# A minibinder on the surface of a HIRAN domain

The binder covers a patch where exposed tyrosine, tryptophan and phenylalanine rings lie among several acidic side chains. This surface belongs to a HIRAN domain-containing protein from Bacteroidota, and the binder is a helical miniprotein of 73 residues. All structures and outcomes here are computed predictions, not experimental results.

Target sequence: MKTTKRHFLHFDIAGFTYWDGCEVLQELKVGTTLTLVRENDNQFDAYAVAIYFGDHKLGFIPRGENHQISKFLELGHSDLFETRINRLSPEENPENQVGVIVYLKAKTTKVE

Starting binder: GNLDENSPEAQFEAIKKYLSPEVLKKYSDEELKALFEKFMKEKLGGQFKEEKYQKRIAKGFEEYVEEKKKEAQ

Structure prediction before any mutation:
């Protein structure tokens, strides 16, 4: 196999300063793995995807960029994605402090 | 069920106790509820479920209200 993963989406975390981000900022590094969680009961955005570092909510994938990932998560395909911090800019505006890359992982082929 | 704690209206009521008396006197609840729904969609990306976020969200919401007030003038 030539490729194990591909760049799928890049965004800045929406709402980072309103959730747990400031409490854990010292623990966040470029390359840190994050977890994506669809919020099925979110009445502000039907496609809302929350972002976690462990048990700490960091914010959301921006509106208008979340539809494809949200649909995969709704159908149980969270294992398709690898999500990592690719930029930390704590002195920027709240909406531009943490950059995130989502990779689409290759399927594992059984060895025979 | 009969009550929806996660509705935009319920979430507005949850943060209302942290809003300054000045803001609550200047604007009607109807105005503030409409602005709150826009604020949650535009700035936060989604709902909250835990009380620990309420005070921070209320402070951000007051700043948003002042921003929209300036635009209307």
């Amino acid at each position: 196999m030539k490729t194990t993963k591909r760049h799928f989406l890049h965004f800045d975390i929406a709402g980072f300063t309103y959730w747990d981000g400031c409490e854990v900022l010292q623990e966040l590094k470029v390359g840190t793995t994050l977890t994506l969680v669809r919020e099925n009961d979110n009445q502000f955005d039907a496609y809302a995807v929350a972002i976690y570092f462990g048990d700490h909510k960091l914010g959301f994938i921006p509106r208008g960029e979340n539809h494809q990932i949200s649909k995969f998560l709704e159908l149980g395909h969270s294992d398709l994605f690898e999500t990592r911090i690719n930029r930390l800019s704590p002195e920027e505006n709240p909406e531009n402090q943490v950059g995130v890359i989502v990779y689409l992982k290759a399927k594992t082929t059984k060895v025979e | 069920g009969n009550l929806d704690e996660n509705s935009p209206e319920a979430q507005f009521e949850a943060i209302k106790k942290y809003l300054s008396p000045e803001v609550l006197k200047k604007y009607s609840d109807e105005e503030l509820k409409a602005l709150f729904e826009k604020f949650m969609k535009e700035k936060l990306g989604g709902q909250f479920k835990e009380e620990k976020y309420q005070k921070r969200i209320a402070k951000g919401f007051e700043e948003y209200v002042e921003e929209k007030k300036k635009e209307a003038q």

Each mutant is made from the baseline, the best design so far, and compared with it.

## Helix 4 and the N-terminal loop

What happens to binding with R to K at position 56? The binder's arginine hydrogen-bonds to the backbone of target W19 and forms a salt bridge with target E23.

Predicted binding stays level, so the baseline stands. Lysine keeps both interactions and rests against target Y18, suggesting that either long, positive side chain can serve.

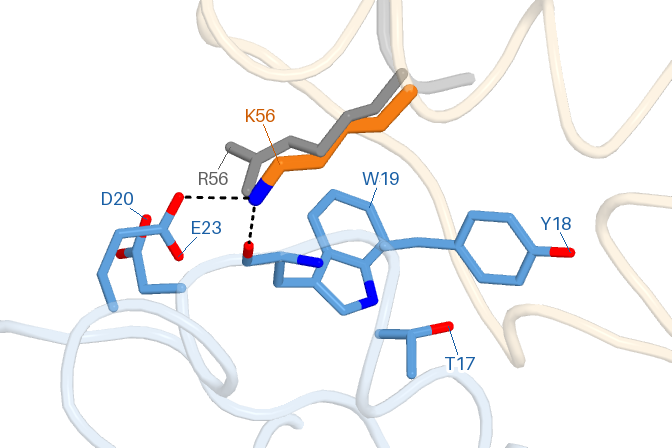
R to K at position 56, with the old side chain gray, the new one orange, and target residues including Y18, W19 and E23 blue. Throughout, dashed lines are the polar contacts of just the one model drawn; the text goes by what most predictions agree on, which may be fewer bonds.

Does a mutant with S to L at position 7 bind better or worse? This loop serine only grazes target Q43.

Better, by prediction, and it becomes the baseline. Leucine also just grazes Q43, so the effect may be indirect: binder Q47 trades its earlier hydrogen bonds for ones to the backbone of target D41 and Q43, while binder P8 eases off Q43.

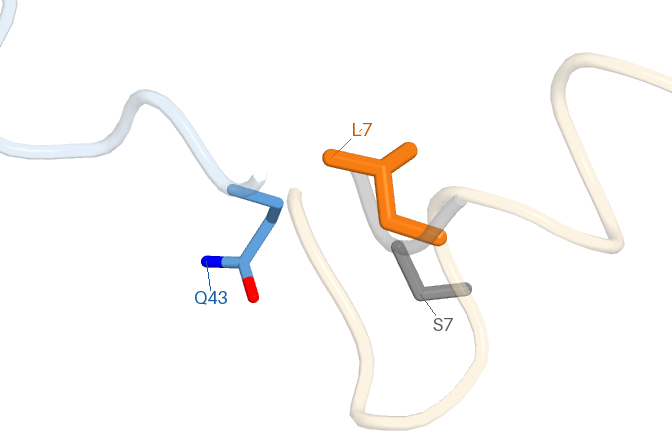
S to L at position 7, beside target Q43.

## The central loop and its neighbours

If we swap Q to G at position 47, do we lose affinity? Besides bonding to the target backbone, this loop glutamine lies against target N42 and F44.

Yes, predicted affinity falls, and Q47 stays. Glycine only brushes the surface, and although binder P8 regains target Q43, that apparently cannot replace the missing side chain.

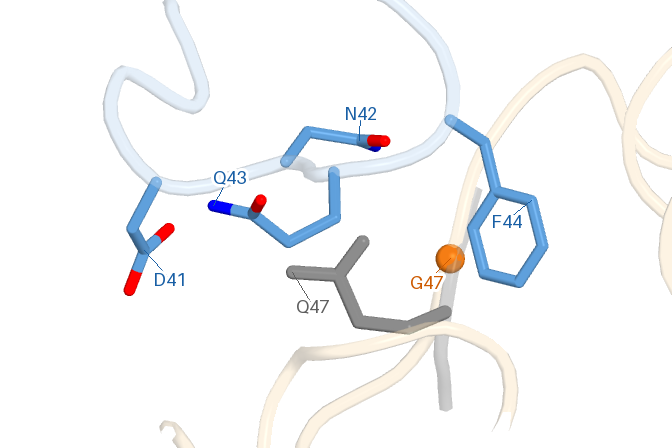
Q to G at position 47, with target D41, N42, Q43 and F44.

Is it an upgrade to combine Q to G at position 47, F to Y at position 48 and Y to N at position 53? Binder Q47 meets the target loop from D41 to F44, binder F48 and Y53 both contact target W19, and Y53 also hydrogen-bonds to target D20.

No, it is a large predicted downgrade and is dropped. Binder Y48 and N53 still touch W19, G47 bonds through its backbone to target N42, and N53 bonds to the backbone of target Y18. Losing the tyrosine's hold on D20 may add to the glycine's cost, but that swap is not isolated.

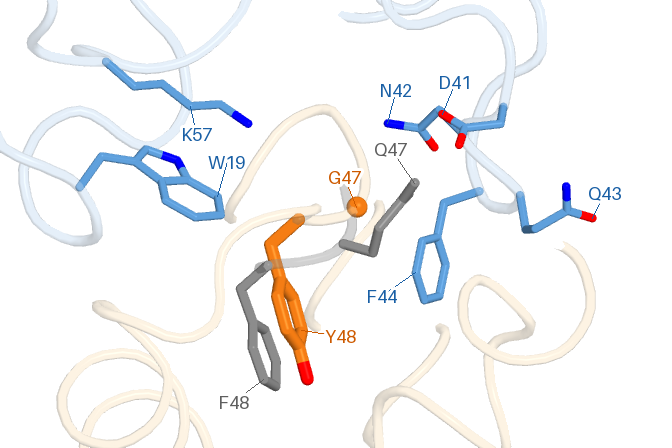
Q to G at position 47 and F to Y at position 48, near target W19, N42 and F44.

What does Q to N at position 47 do to the strength of the complex? The glutamine bonds to the backbone of target D41 and Q43.

Nothing notable is predicted, and the baseline stands. Asparagine keeps the bond to Q43 and sits against target Q43 and F44, so a shorter amide seems sufficient.

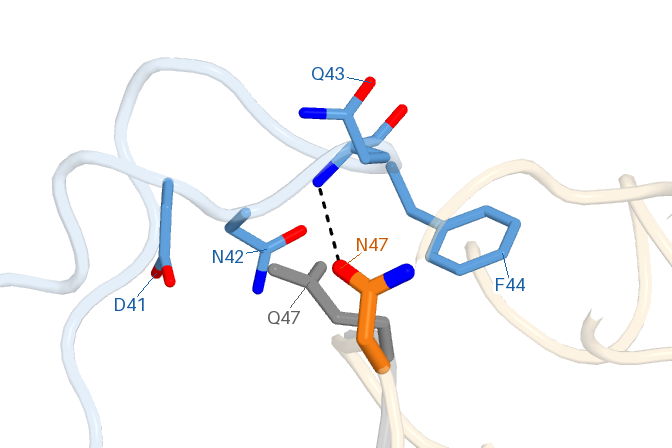
Q to N at position 47, along the target loop from D41 to F44.

What happens to binding with K to H at position 52? This helix 4 lysine forms a salt bridge with target D20.

Binding is predicted to deteriorate sharply, so K52 stays. Histidine hydrogen-bonds to D20, but it is shorter and mostly neutral, and the lost charge pairing is the likely cost.

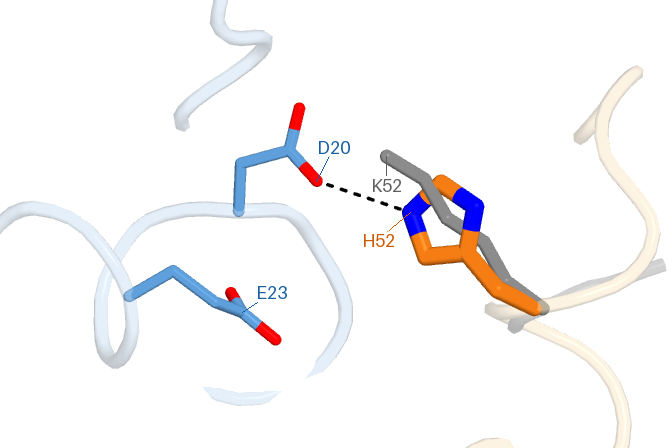
K to H at position 52, with target D20 and E23.

Is binding better or worse with D to E at position 4, Q to G at position 47 and G to H at position 60? Binder D4 and G60 lightly touch target Q43 and Y18 respectively, while Q47 holds the target loop.

Far worse in the prediction, and none is kept. Binder H60 leans on Y18, but E4 has no stable contact, G47 only skims the target, and binder K41 loses target R63. The glycine hurts this baseline on its own, while the share of the other swaps is unknown.

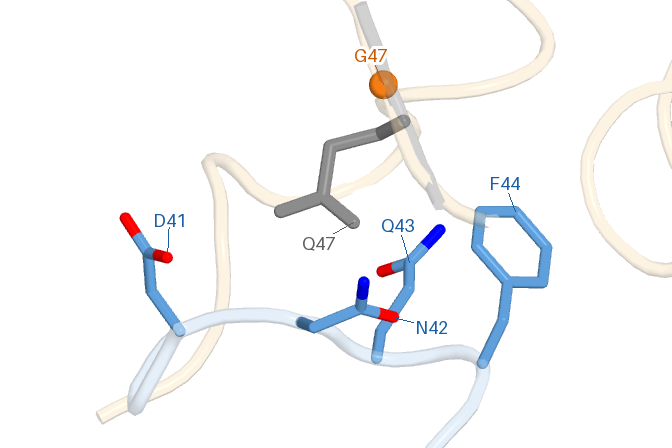
Q to G at position 47, beside target D41, N42, Q43 and F44.

## Around the target's aromatic rings

Do we lose affinity with R to Y at position 56? In this baseline, the arginine lies on target Y18 and bonds to the backbone of target Y18 and W19.

Yes, predicted affinity falls steeply, and R56 stays. The mutant cannot be placed reliably on the target, so its contacts are unknown. Since lysine is tolerated in the starting design, a flexible, positive side chain may be what matters.

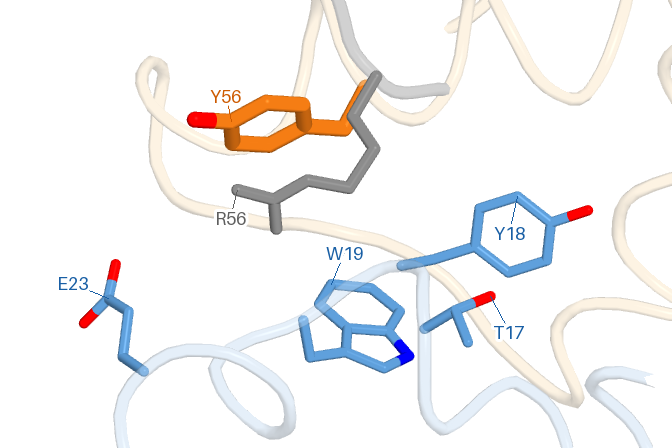
R to Y at position 56, with target Y18, W19 and E23.

Is G to K at position 60 an upgrade? This helix 4 glycine scarcely reaches target Y18.

No, it is a predicted sideways move, and G60 stays. Lysine settles against Y18, so there appears to be room for a side chain but little reward for this one.

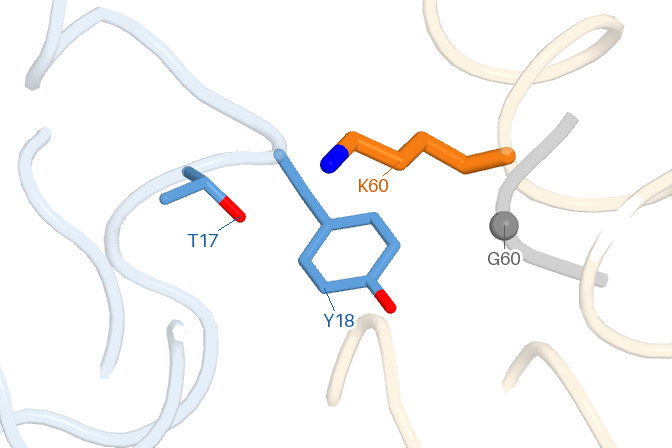
G to K at position 60, with target T17 and Y18.

What does G to D at position 46 do to the strength of the complex? This loop glycine makes glancing contact with target W19, N42, F44 and F60.

It greatly weakens the modelled complex and is discarded. No dependable binding arrangement emerges. A charged group may fit badly among those rings, or the loop may need glycine's backbone freedom.

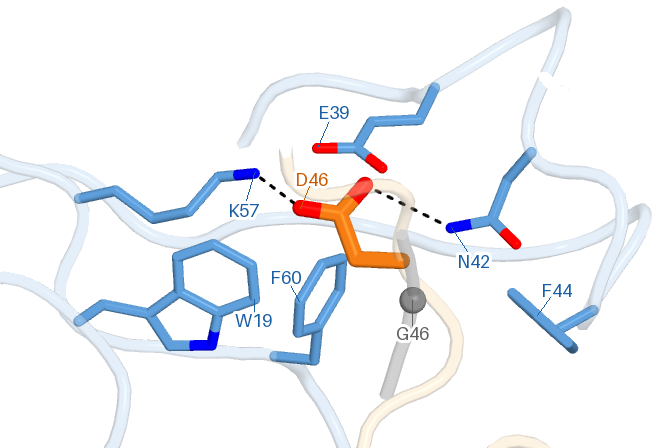
G to D at position 46, among target W19, E39, N42, F44 and F60.

What happens to binding with G to E at position 60, where glycine just brushes target Y18?

Predicted binding deteriorates badly, and the baseline stands. There is no trustworthy structure to inspect. Because lysine fits here, size is an unlikely cause, and repulsion from the acidic patch at target D20 and E23 is more plausible.

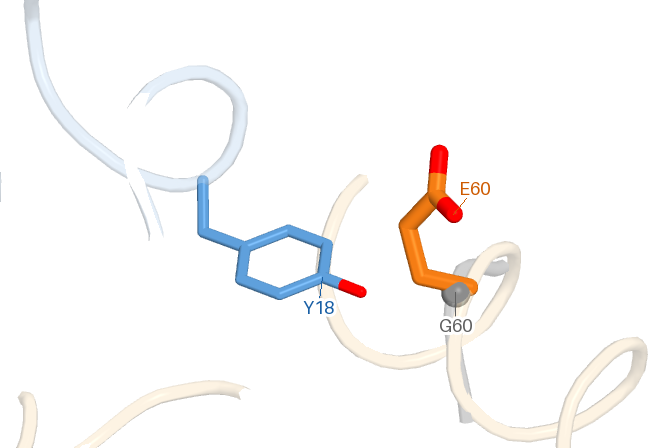
G to E at position 60, beside target Y18.

Does Q to F at position 47 bind better or worse? The glutamine offers hydrogen bonds to the target backbone and contact with target N42 and F44.

Neither: the prediction is about the same, and Q47 stays. Phenylalanine rests on target Q43 and F44, perhaps making up for the lost bonds. Binder K41 also comes close to the similarly charged target R63, which could offset any gain.

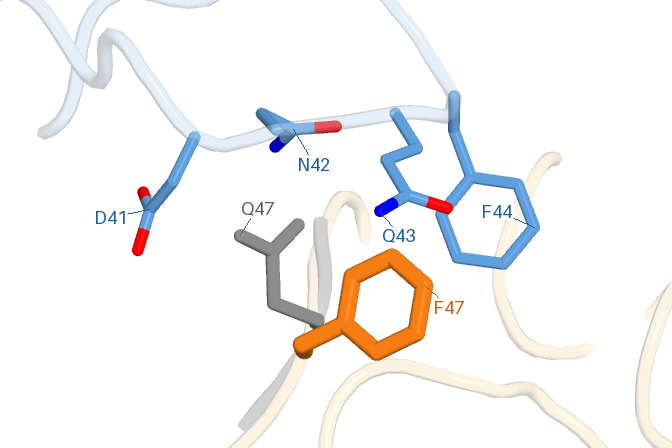
Q to F at position 47, with target D41, N42, Q43 and F44.

Do we lose affinity with D to Y at position 4, K to E at position 55 and G to A at position 60? Binder D4 grazes target Q43, K55 has no lasting contact, and G60 grazes target Y18.

Yes, computed affinity drops a long way, and the mutant is set aside. Alanine meets Y18, but binder F39 loses that ring, and neither Y4 nor E55 engages the target steadily. Reversing a charge on helix 4 may be unfavorable near an acidic surface, though no single swap can be blamed.

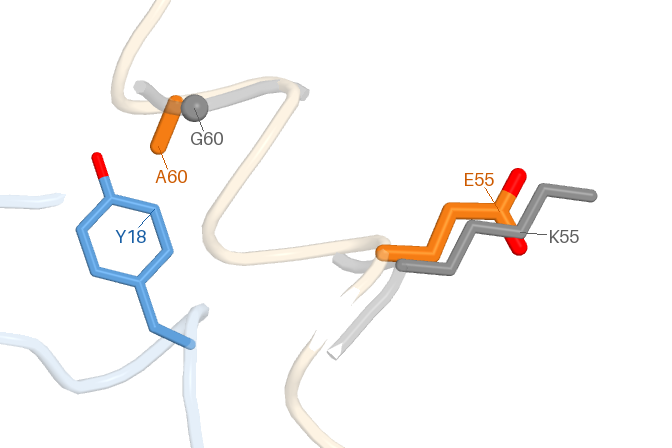
G to A at position 60 and K to E at position 55, with target Y18.

## Helices 1 and 3 and the adjoining loops

Is it an upgrade to combine L to I at position 44, Q to G at position 47 and F to P at position 48? Binder L44, on helix 3, contacts target Y18 and W19 and bonds to W19 through its backbone. Binder Q47 holds the target loop, and F48 lies on W19.

Yes, it is a predicted upgrade, and all three swaps enter the baseline. I44 still covers both rings, P48 touches W19, G47 makes only faint contact, and binder P8 regains target Q43. These contacts do not clearly explain the gain. Since G47 alone is harmful, its new neighbours may favor a loop shape that suits glycine.

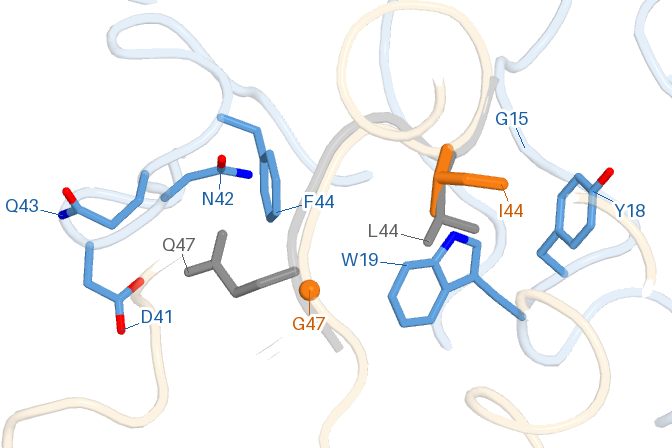
L to I at position 44 and Q to G at position 47, near target Y18, W19 and F44.

What does Q to Y at position 11 do to the strength of the complex? This helix 1 glutamine sits against target F44.

It strengthens the modelled complex and joins the baseline. Tyrosine contacts the same phenylalanine, and a ring probably suits that partner better than an amide. Elsewhere, binder I44 gains a backbone hydrogen bond to target W19, while P48 loses its contact there.

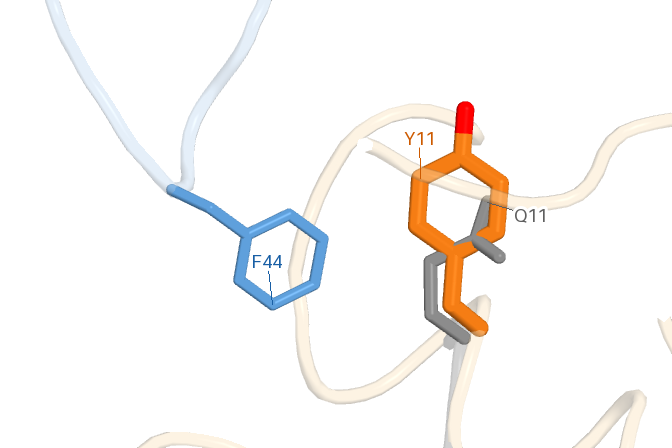
Q to Y at position 11, beside target F44.

What happens to binding with N to E at position 6, I to N at position 44 and Y to S at position 53? Binder N6 hydrogen-bonds to target D41, I44 covers target Y18 and W19, and Y53 contacts target W19 and D20.

Binding is expected to deteriorate greatly, so the baseline stands. E6 loses steady contact, and S53 keeps W19 but not D20. N44 still touches both rings and hydrogen-bonds to W19. Reduced hydrophobic cover and lost bonds to the aspartates are plausible causes, but their effects cannot be separated.

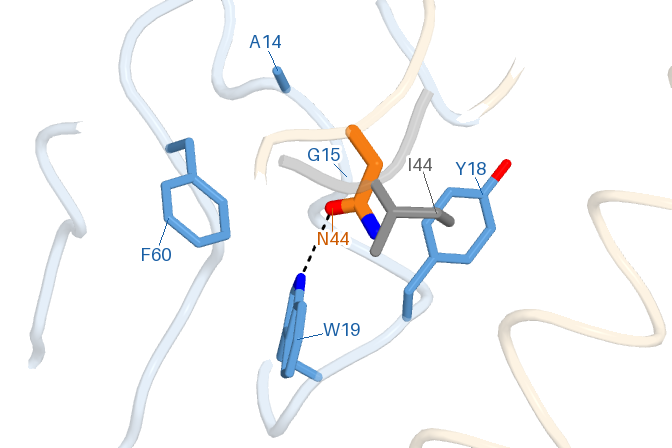
I to N at position 44, with target Y18, W19 and F60.

## The whole interface

The best design carries S to L at position 7, Q to Y at position 11, L to I at position 44, Q to G at position 47 and F to P at position 48. It is predicted to bind far better than the start, with a confidently modelled interface.

Final binder: GNLDENLPEAYFEAIKKYLSPEVLKKYSDEELKALFEKFMKEKIGGGPKEEKYQKRIAKGFEEYVEEKKKEAQ

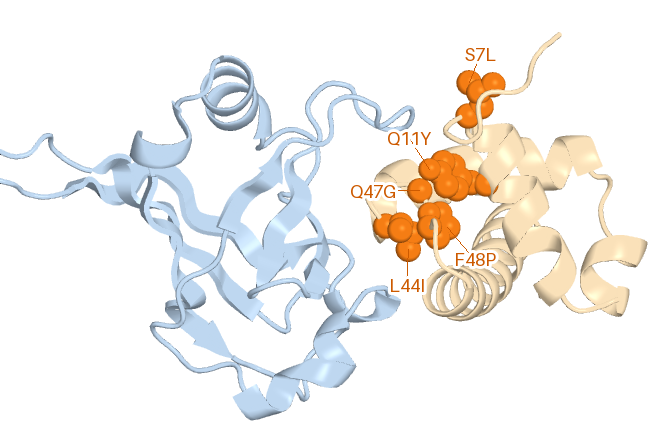
The final complex, with the target pale blue, the binder pale orange, and side chains that differ from the start as orange spheres.

The predictions favor hydrophobic cover for the target's rings: binder P8, Y11 and M40 on target F44, and binder I44, Y53 and I57 across target Y18 and W19. Around them, they favor positive side chains facing acids, with binder K43, K49, K52 and R56 paired with target E95, D41, D20 and E23 respectively.

Binder position 47 accepts an amide or a ring, while glycine there is favored only alongside I44 and P48. The predictions argue against acids at binder positions 46 and 60, histidine at 52 and tyrosine at 56. Less certainly, since the evidence comes from combined swaps, they also discourage small polar residues at positions 44 and 53.